Scientist: The target is a lumazine-binding protein from Alphaproteobacteria, possibly just one domain of it, and the binder is a nanobody.

Target: MSDDYRAVAQQLKTYFNGLHYSDTVLLRRVLHPKARYVTATGEELVNLSMDEYLPIVAKRASPASRGEERKDEIVSIEFAGPKTAFAIVHCAVGERYFTDFLTFIKDRGRWQIISKVFHYDIVTGDTRKREDETCLT

Starting binder: QVQLQESGGGLVQAGGSLRLSCKASGIILRKVLTTWYRQAPGKERELVALIIGPDISATVDSVKGRFTISRDNVQNTVYLEMNNLKPEDTAVYYCNARRQSTLVSYWGQGTQVTVSS

Modelled complex:
């Protein structure tokens, strides 16, 4: 397992912890300042900068504080070259099961996410009232 | 033609309250990111609060617990409720509406908020 693979995998671990604890300090270590947050899962396209996304994360009660089970998974990490990688991961927040397409760059010696594009599925048998209002992230 | 009109600014004593309004025409605020920014003299413009989608809203840490953003979809208007105002909140407050597909932004003219000690 290459050093770069281990480095990206470690950043993904930090990313999962950042989401689970709603910890924006951890997320800022992994998310490049110029990263975009994008989803088309809902009725309207969402396309946010990090300065817009992170306050949303900070506002809500964390999955950890709600006692939610973690379902973190690294599906794949693919490298296009020494400074470009693509990861597919899963995680759960609330009743939603996320598939994140994460593009990484190595910038100033650090692997950071430059693009977070995702889809979510409703994982419970109760699909009625939980549109993506609270789990946009 | 998109127009954003801010109102509700003024002079208030520290500890006081104001409600800013951003009324839009030519753009449906429910379908875009709407953001309040502020700019104090000699400082860069900074994000204060945002609202997107049916019920996603947030404020930055410096105003958390004091400011609330909301939207009236019938009036096509976004509000910033500002409570427990401090002299540090003195700034011109701007409304921004941004289309999510094109990232084209529209700005209002700004409204002055002055908080006296």

Where does it sit?

Colleague: On a target loop and strand spanning Glu44 to Leu48, and a helix bearing Glu52, Pro55, Ile56 and Lys59. Numbering is sequential along each chain, not an antibody scheme. All structures and binding outcomes here are computed, not measured.

Scientist: The binder's Lys31, in CDR1, rests against target Glu44. Its Gln100, in CDR3, touches target Leu45 and hydrogen-bonds to the Asn47 backbone. How would lysine 31 to asparagine, with glutamine 100 to histidine, change the interaction?

Colleague: It is predicted to weaken it greatly, with no reliable placement on the target. Losing glutamine's backbone bond may matter, but either change could be responsible.

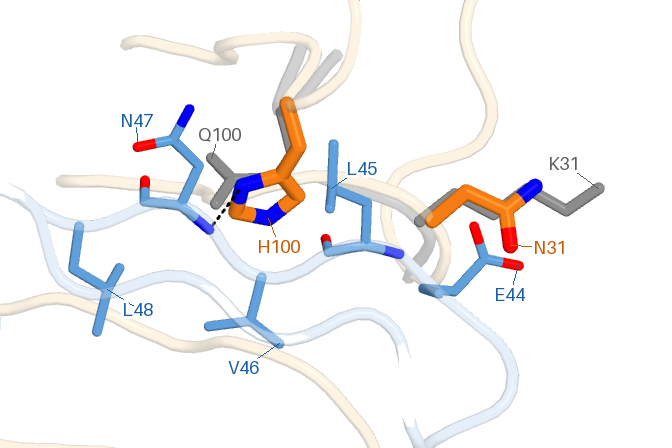
Lysine 31 to asparagine and glutamine 100 to histidine near target Glu44 to Leu48, with old side chains gray, new ones orange and target residues blue. Each close-up shows one of several predicted models, with close polar atoms joined by dashes; a bond that most other predictions lack is treated as absent in the text.

Scientist: The binder's Ser57, in CDR2, hydrogen-bonds to target Lys59. Could serine 57 to valine boost binding?

Colleague: No, it is predicted to reduce binding. Valine lies against that lysine without the hydrogen bonds, and binder Ile56 loses target Glu133. The lysine probably prefers a polar partner.

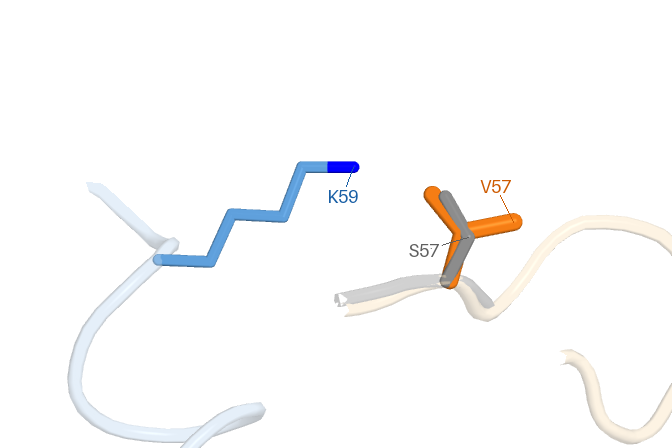
Serine 57 to valine beside target Lys59.

Scientist: Next to that serine, binder Ile56 touches target Ile56, Glu133 and Leu136. What does isoleucine 56 to methionine, with serine 57 to aspartate, do to affinity?

Colleague: It raises predicted affinity, and this design becomes the baseline. Methionine meets target Val46, Ile56 and Leu136, while aspartate forms a salt bridge with Lys59. Both look well matched, but their contributions can't be separated.

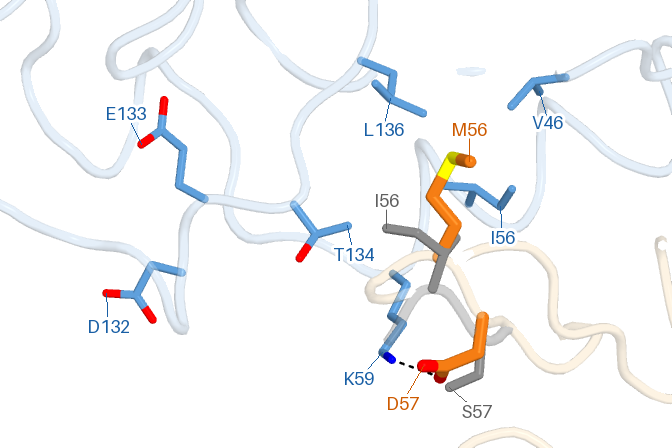
Isoleucine 56 to methionine and serine 57 to aspartate with target Val46, Ile56, Lys59 and Leu136.

Scientist: The binder's Ser101, in CDR3, only grazes target Leu45. Does serine 101 to methionine lose or gain affinity against the baseline?

Colleague: Neither, by prediction, so serine stays. Methionine does settle against the leucine, but that contact seems to add little.

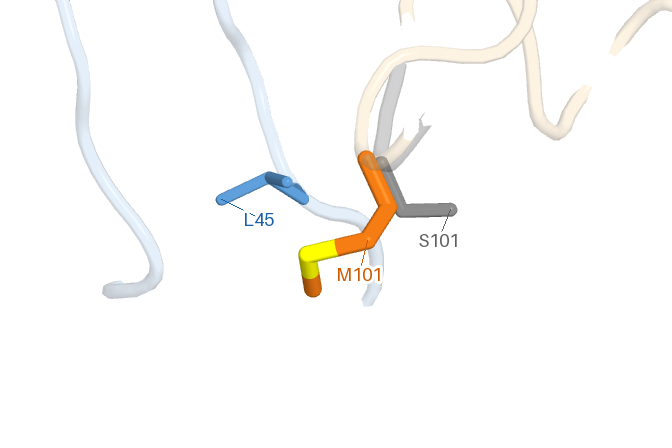
Serine 101 to methionine beside target Leu45.

Scientist: The binder's Leu33, in CDR1, contacts target Leu48 and Glu52, and its Ala58, in CDR2, meets target Pro55 and Ile56. Does leucine 33 to asparagine, with alanine 58 to valine, damage the interface?

Colleague: Yes, predicted binding suffers badly, and no dependable complex emerges. Asparagine may spoil a hydrophobic contact, valine may crowd the helix, or both.

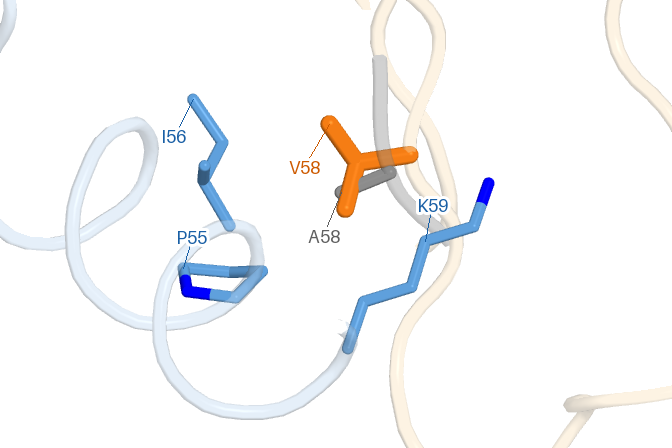
Alanine 58 to valine near target Pro55, Ile56 and Lys59.

Scientist: How would alanine 58 to glycine, alone at that helix contact, change the interaction?

Colleague: It is predicted to strengthen it, and glycine joins the baseline. It only brushes target Pro55, Ile56 and Lys59, but binder Leu50 now reaches Pro55 and binder Asp57 nestles against Lys59. Removing the methyl group may let the neighbors approach more closely.

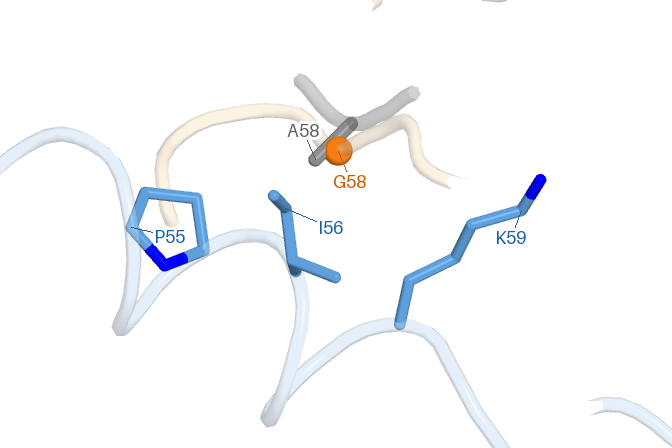
Alanine 58 to glycine near target Pro55, Ile56 and Lys59.

Scientist: The binder's Ser105, in CDR3, has no lasting contact with the target. Could serine 105 to glutamine boost binding?

Colleague: No, binding is expected to stay level, so the baseline stands. Glutamine finds no steady partner either.

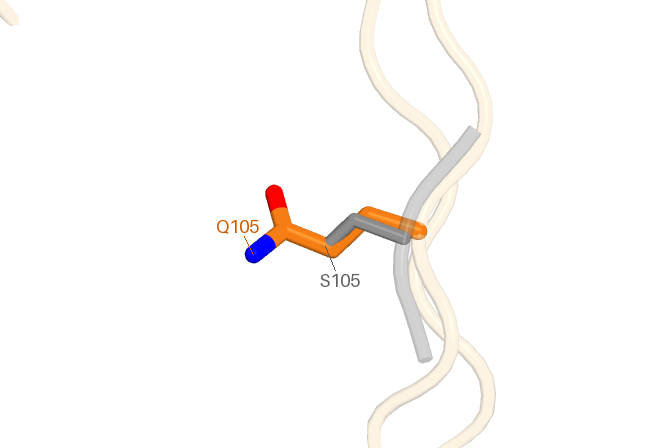
Serine 105 to glutamine, with no target residue close enough to draw.

Scientist: The binder's Ile52, in CDR2, leans on target Val46. What does isoleucine 52 to valine do to affinity?

Colleague: It leaves predicted affinity about the same, and isoleucine stays. Valine touches target Leu48 instead, while binder Asp55 loses target Thr134. One hydrophobic contact apparently substitutes for another.

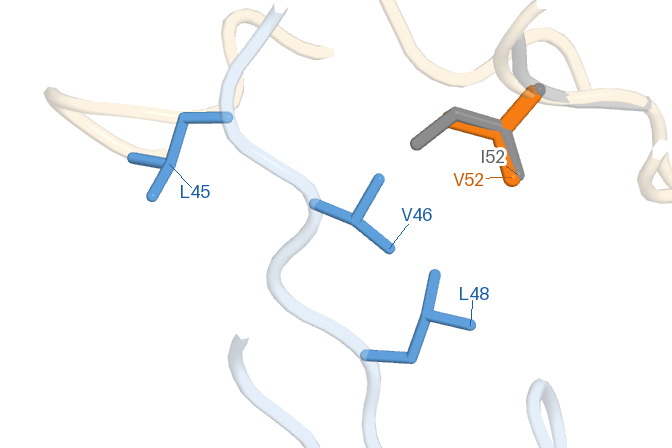
Isoleucine 52 to valine near target Leu45, Val46 and Leu48.

Scientist: The binder's Asp55, in CDR2, now salt-bridges target Arg96, bonds to the Arg60 backbone and touches Thr134. Its Gln100 lies against target Leu45 and Asn47, keeping its backbone bond. Does aspartate 55 to tyrosine, with glutamine 100 to threonine, lose or gain affinity?

Colleague: It loses a great deal in the prediction. Tyrosine merely skims target Asp132. Threonine and binder Ser101 make backbone bonds along the target's Leu45 to Asn47 stretch, but binder Lys31, Leu33 and Ile52 all lose contacts. The new bonds apparently can't offset those losses and the missing salt bridge, though neither change is isolated.

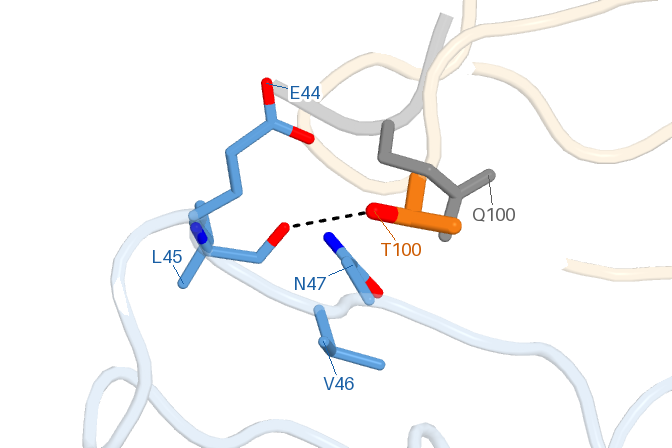
Glutamine 100 to threonine near target Glu44 to Asn47, with the old binder overlaid on the new pose.

Scientist: The binder's Leu50, in CDR2, sits against target Glu52, Pro55 and Ile56. Does leucine 50 to histidine damage the interface?

Colleague: Yes, modelled binding suffers severely. Histidine keeps those partners and adds a bond to the Glu52 backbone, while binder Asp55 loses target Thr134. The contacts don't explain so large a drop; perhaps a polar ring suits this largely hydrophobic spot poorly.

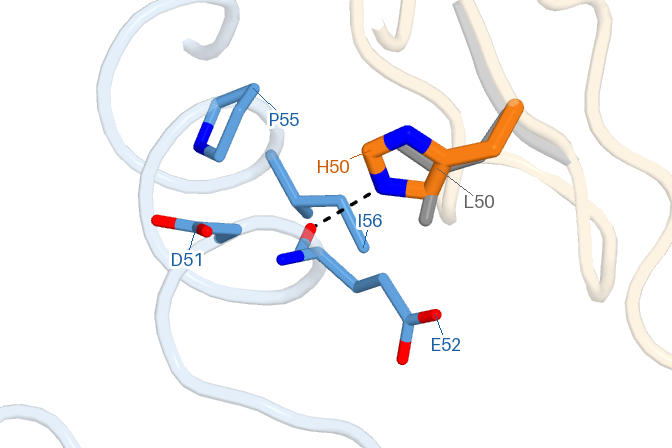
Leucine 50 to histidine against target Glu52, Pro55 and Ile56.

Scientist: The binder's Met56 touches target Val46, Ile56 and Leu136, and its Gln100 still holds target Leu45 and Asn47. How would methionine 56 to glutamate, with glutamine 100 to phenylalanine, change the interaction?

Colleague: It is expected to weaken it sharply, leaving no trustworthy pose. Glutamate would put charge among hydrophobic residues, and phenylalanine's side chain can't make glutamine's hydrogen bond. Either could be the cause.

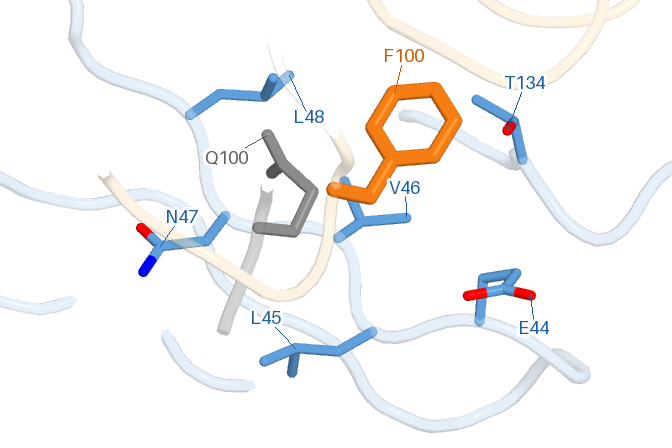
Glutamine 100 to phenylalanine near target Leu45, Val46 and Asn47.

Scientist: The binder's Asp57 salt-bridges target Lys59 and Arg60, and its Gly58 skims the helix. Could aspartate 57 to tyrosine, with glycine 58 to arginine, boost binding?

Colleague: No, it is predicted to reduce binding drastically, and the binder's position becomes uncertain. The pair removes an acid and adds bulk and positive charge near basic target residues, which plausibly combine against it.

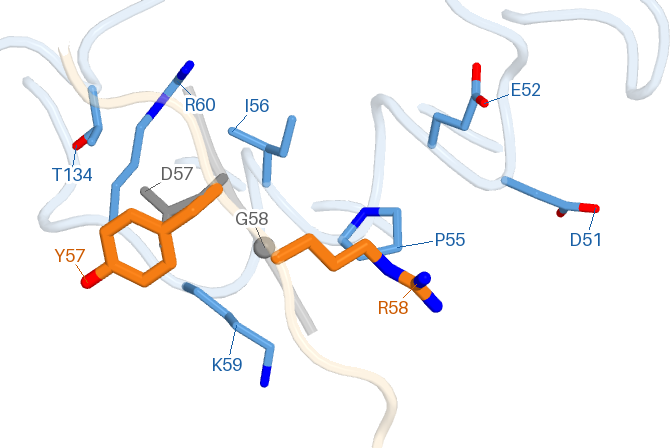
Aspartate 57 to tyrosine and glycine 58 to arginine near target Pro55, Ile56, Lys59 and Arg60.

Scientist: At that same light contact, what does glycine 58 to tryptophan do to affinity?

Colleague: It greatly reduces predicted affinity. Tryptophan covers target Pro55 and Ile56 and bonds to the Glu52 backbone, and binder Arg30 gains a salt bridge with target Glu44. But binder Leu50 and Asp57 lose the packing that came with glycine, and framework Lys64 loses its bond to the backbone of target Ala58. Bulk probably props the binder off the helix.

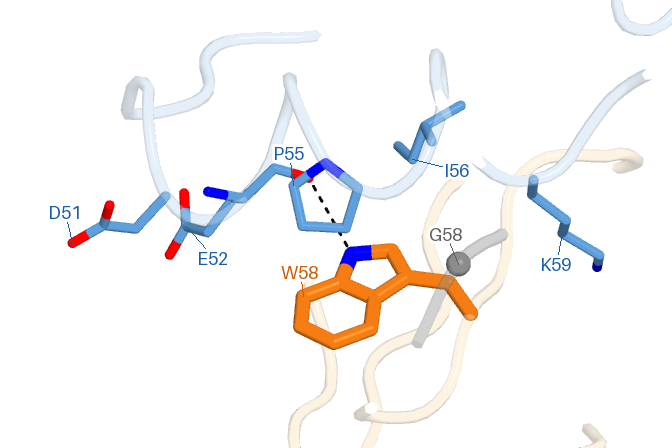
Glycine 58 to tryptophan near target Glu52, Pro55, Ile56 and Lys59.

Scientist: The binder's Arg98, in CDR3, salt-bridges target Glu52 and bonds to the Asn47 backbone, close to the similarly charged Arg36. Does arginine 98 to lysine lose or gain affinity?

Colleague: It gains predicted affinity and enters the baseline. Lysine keeps the salt bridge without sitting near target Arg36, and binder Leu103 gains contact with target Asn47. Reduced repulsion may outweigh losing the backbone bond, along with binder Leu50's contact with Pro55 and binder Asp55's with Thr134.

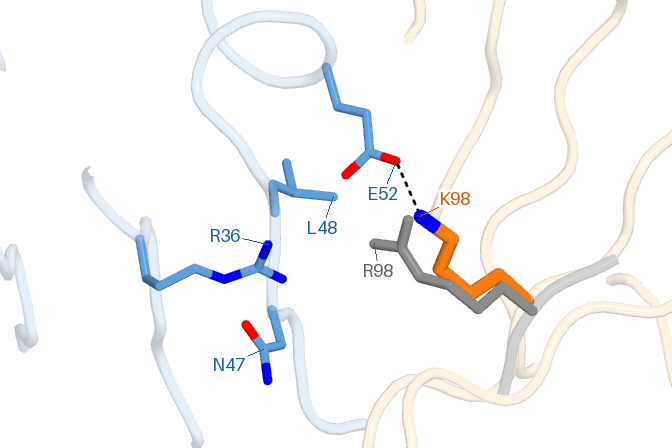
Arginine 98 to lysine near target Arg36, Asn47 and Glu52.

Scientist: The binder's Thr59, in CDR2, just brushes target Pro55. Does threonine 59 to asparagine damage the interface?

Colleague: No, binding is expected to hold, and threonine stays. Asparagine's contact is equally faint, suggesting this position contributes little.

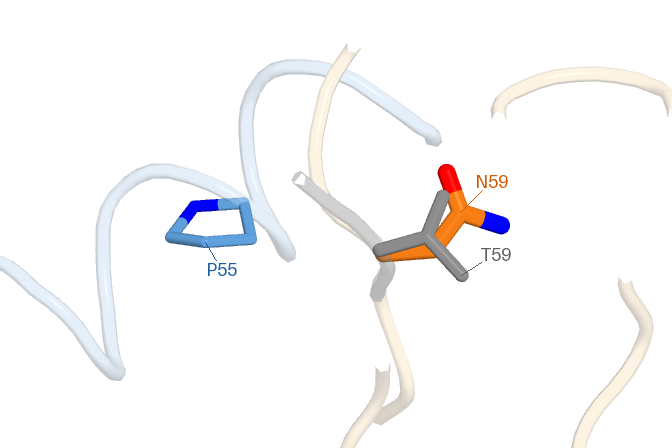
Threonine 59 to asparagine beside target Pro55.

Scientist: The binder's Lys31 still touches target Glu44, and its Leu33 meets target Leu48 and Glu52. How would lysine 31 to arginine, with leucine 33 to phenylalanine, change the interaction?

Colleague: It is predicted to weaken it greatly. Arginine salt-bridges Glu44, and phenylalanine meets target Val46 and Leu48. However, binder Ile52 shifts from Val46 to target Ile56, binder Met56 also loses Val46, and binder Asp55 loses its bridge to target Arg96. The ring may displace its neighbors, though arginine could share the blame.

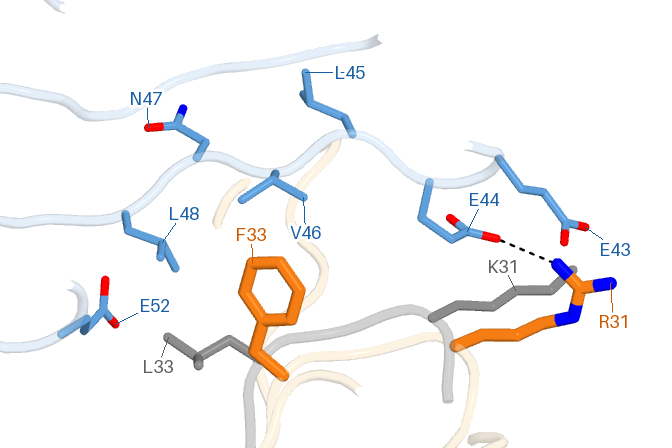
Lysine 31 to arginine and leucine 33 to phenylalanine near target Glu44, Val46, Leu48 and Glu52.

Scientist: Which design is best overall?

Colleague: The one combining isoleucine 56 to methionine, serine 57 to aspartate, alanine 58 to glycine and arginine 98 to lysine. It is predicted to bind far better than the start, with a confidently modelled interface.

Final binder: QVQLQESGGGLVQAGGSLRLSCKASGIILRKVLTTWYRQAPGKERELVALIIGPDMDGTVDSVKGRFTISRDNVQNTVYLEMNNLKPEDTAVYYCNAKRQSTLVSYWGQGTQVTVSS

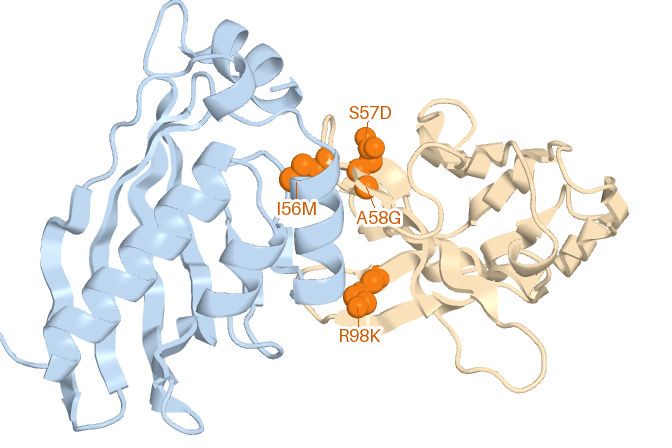
The final complex, with the target pale blue, the binder pale orange and side chains that differ from the start as orange spheres.

Scientist: So what does this target want from a binder?

Colleague: The predictions favor non-aromatic hydrophobic side chains at binder positions 33, 50, 52 and 56, covering target Val46, Leu48 and Ile56, with glycine at 58 against the helix. Around them they favor matched charges: binder Asp55 with target Arg96, Asp57 with Lys59, and Lys98 with Glu52, clear of Arg36. Binder Gln100, bonded to the target's Asn47 backbone, and Lys31 seem worth keeping, though neither is changed alone.

They disfavor bulk at binder position 58, histidine at 50 and valine at 57, while the changes at 59, 101 and 105 make little difference. An added hydrogen bond or salt bridge is no guarantee of better predicted binding, especially when neighboring contacts are lost.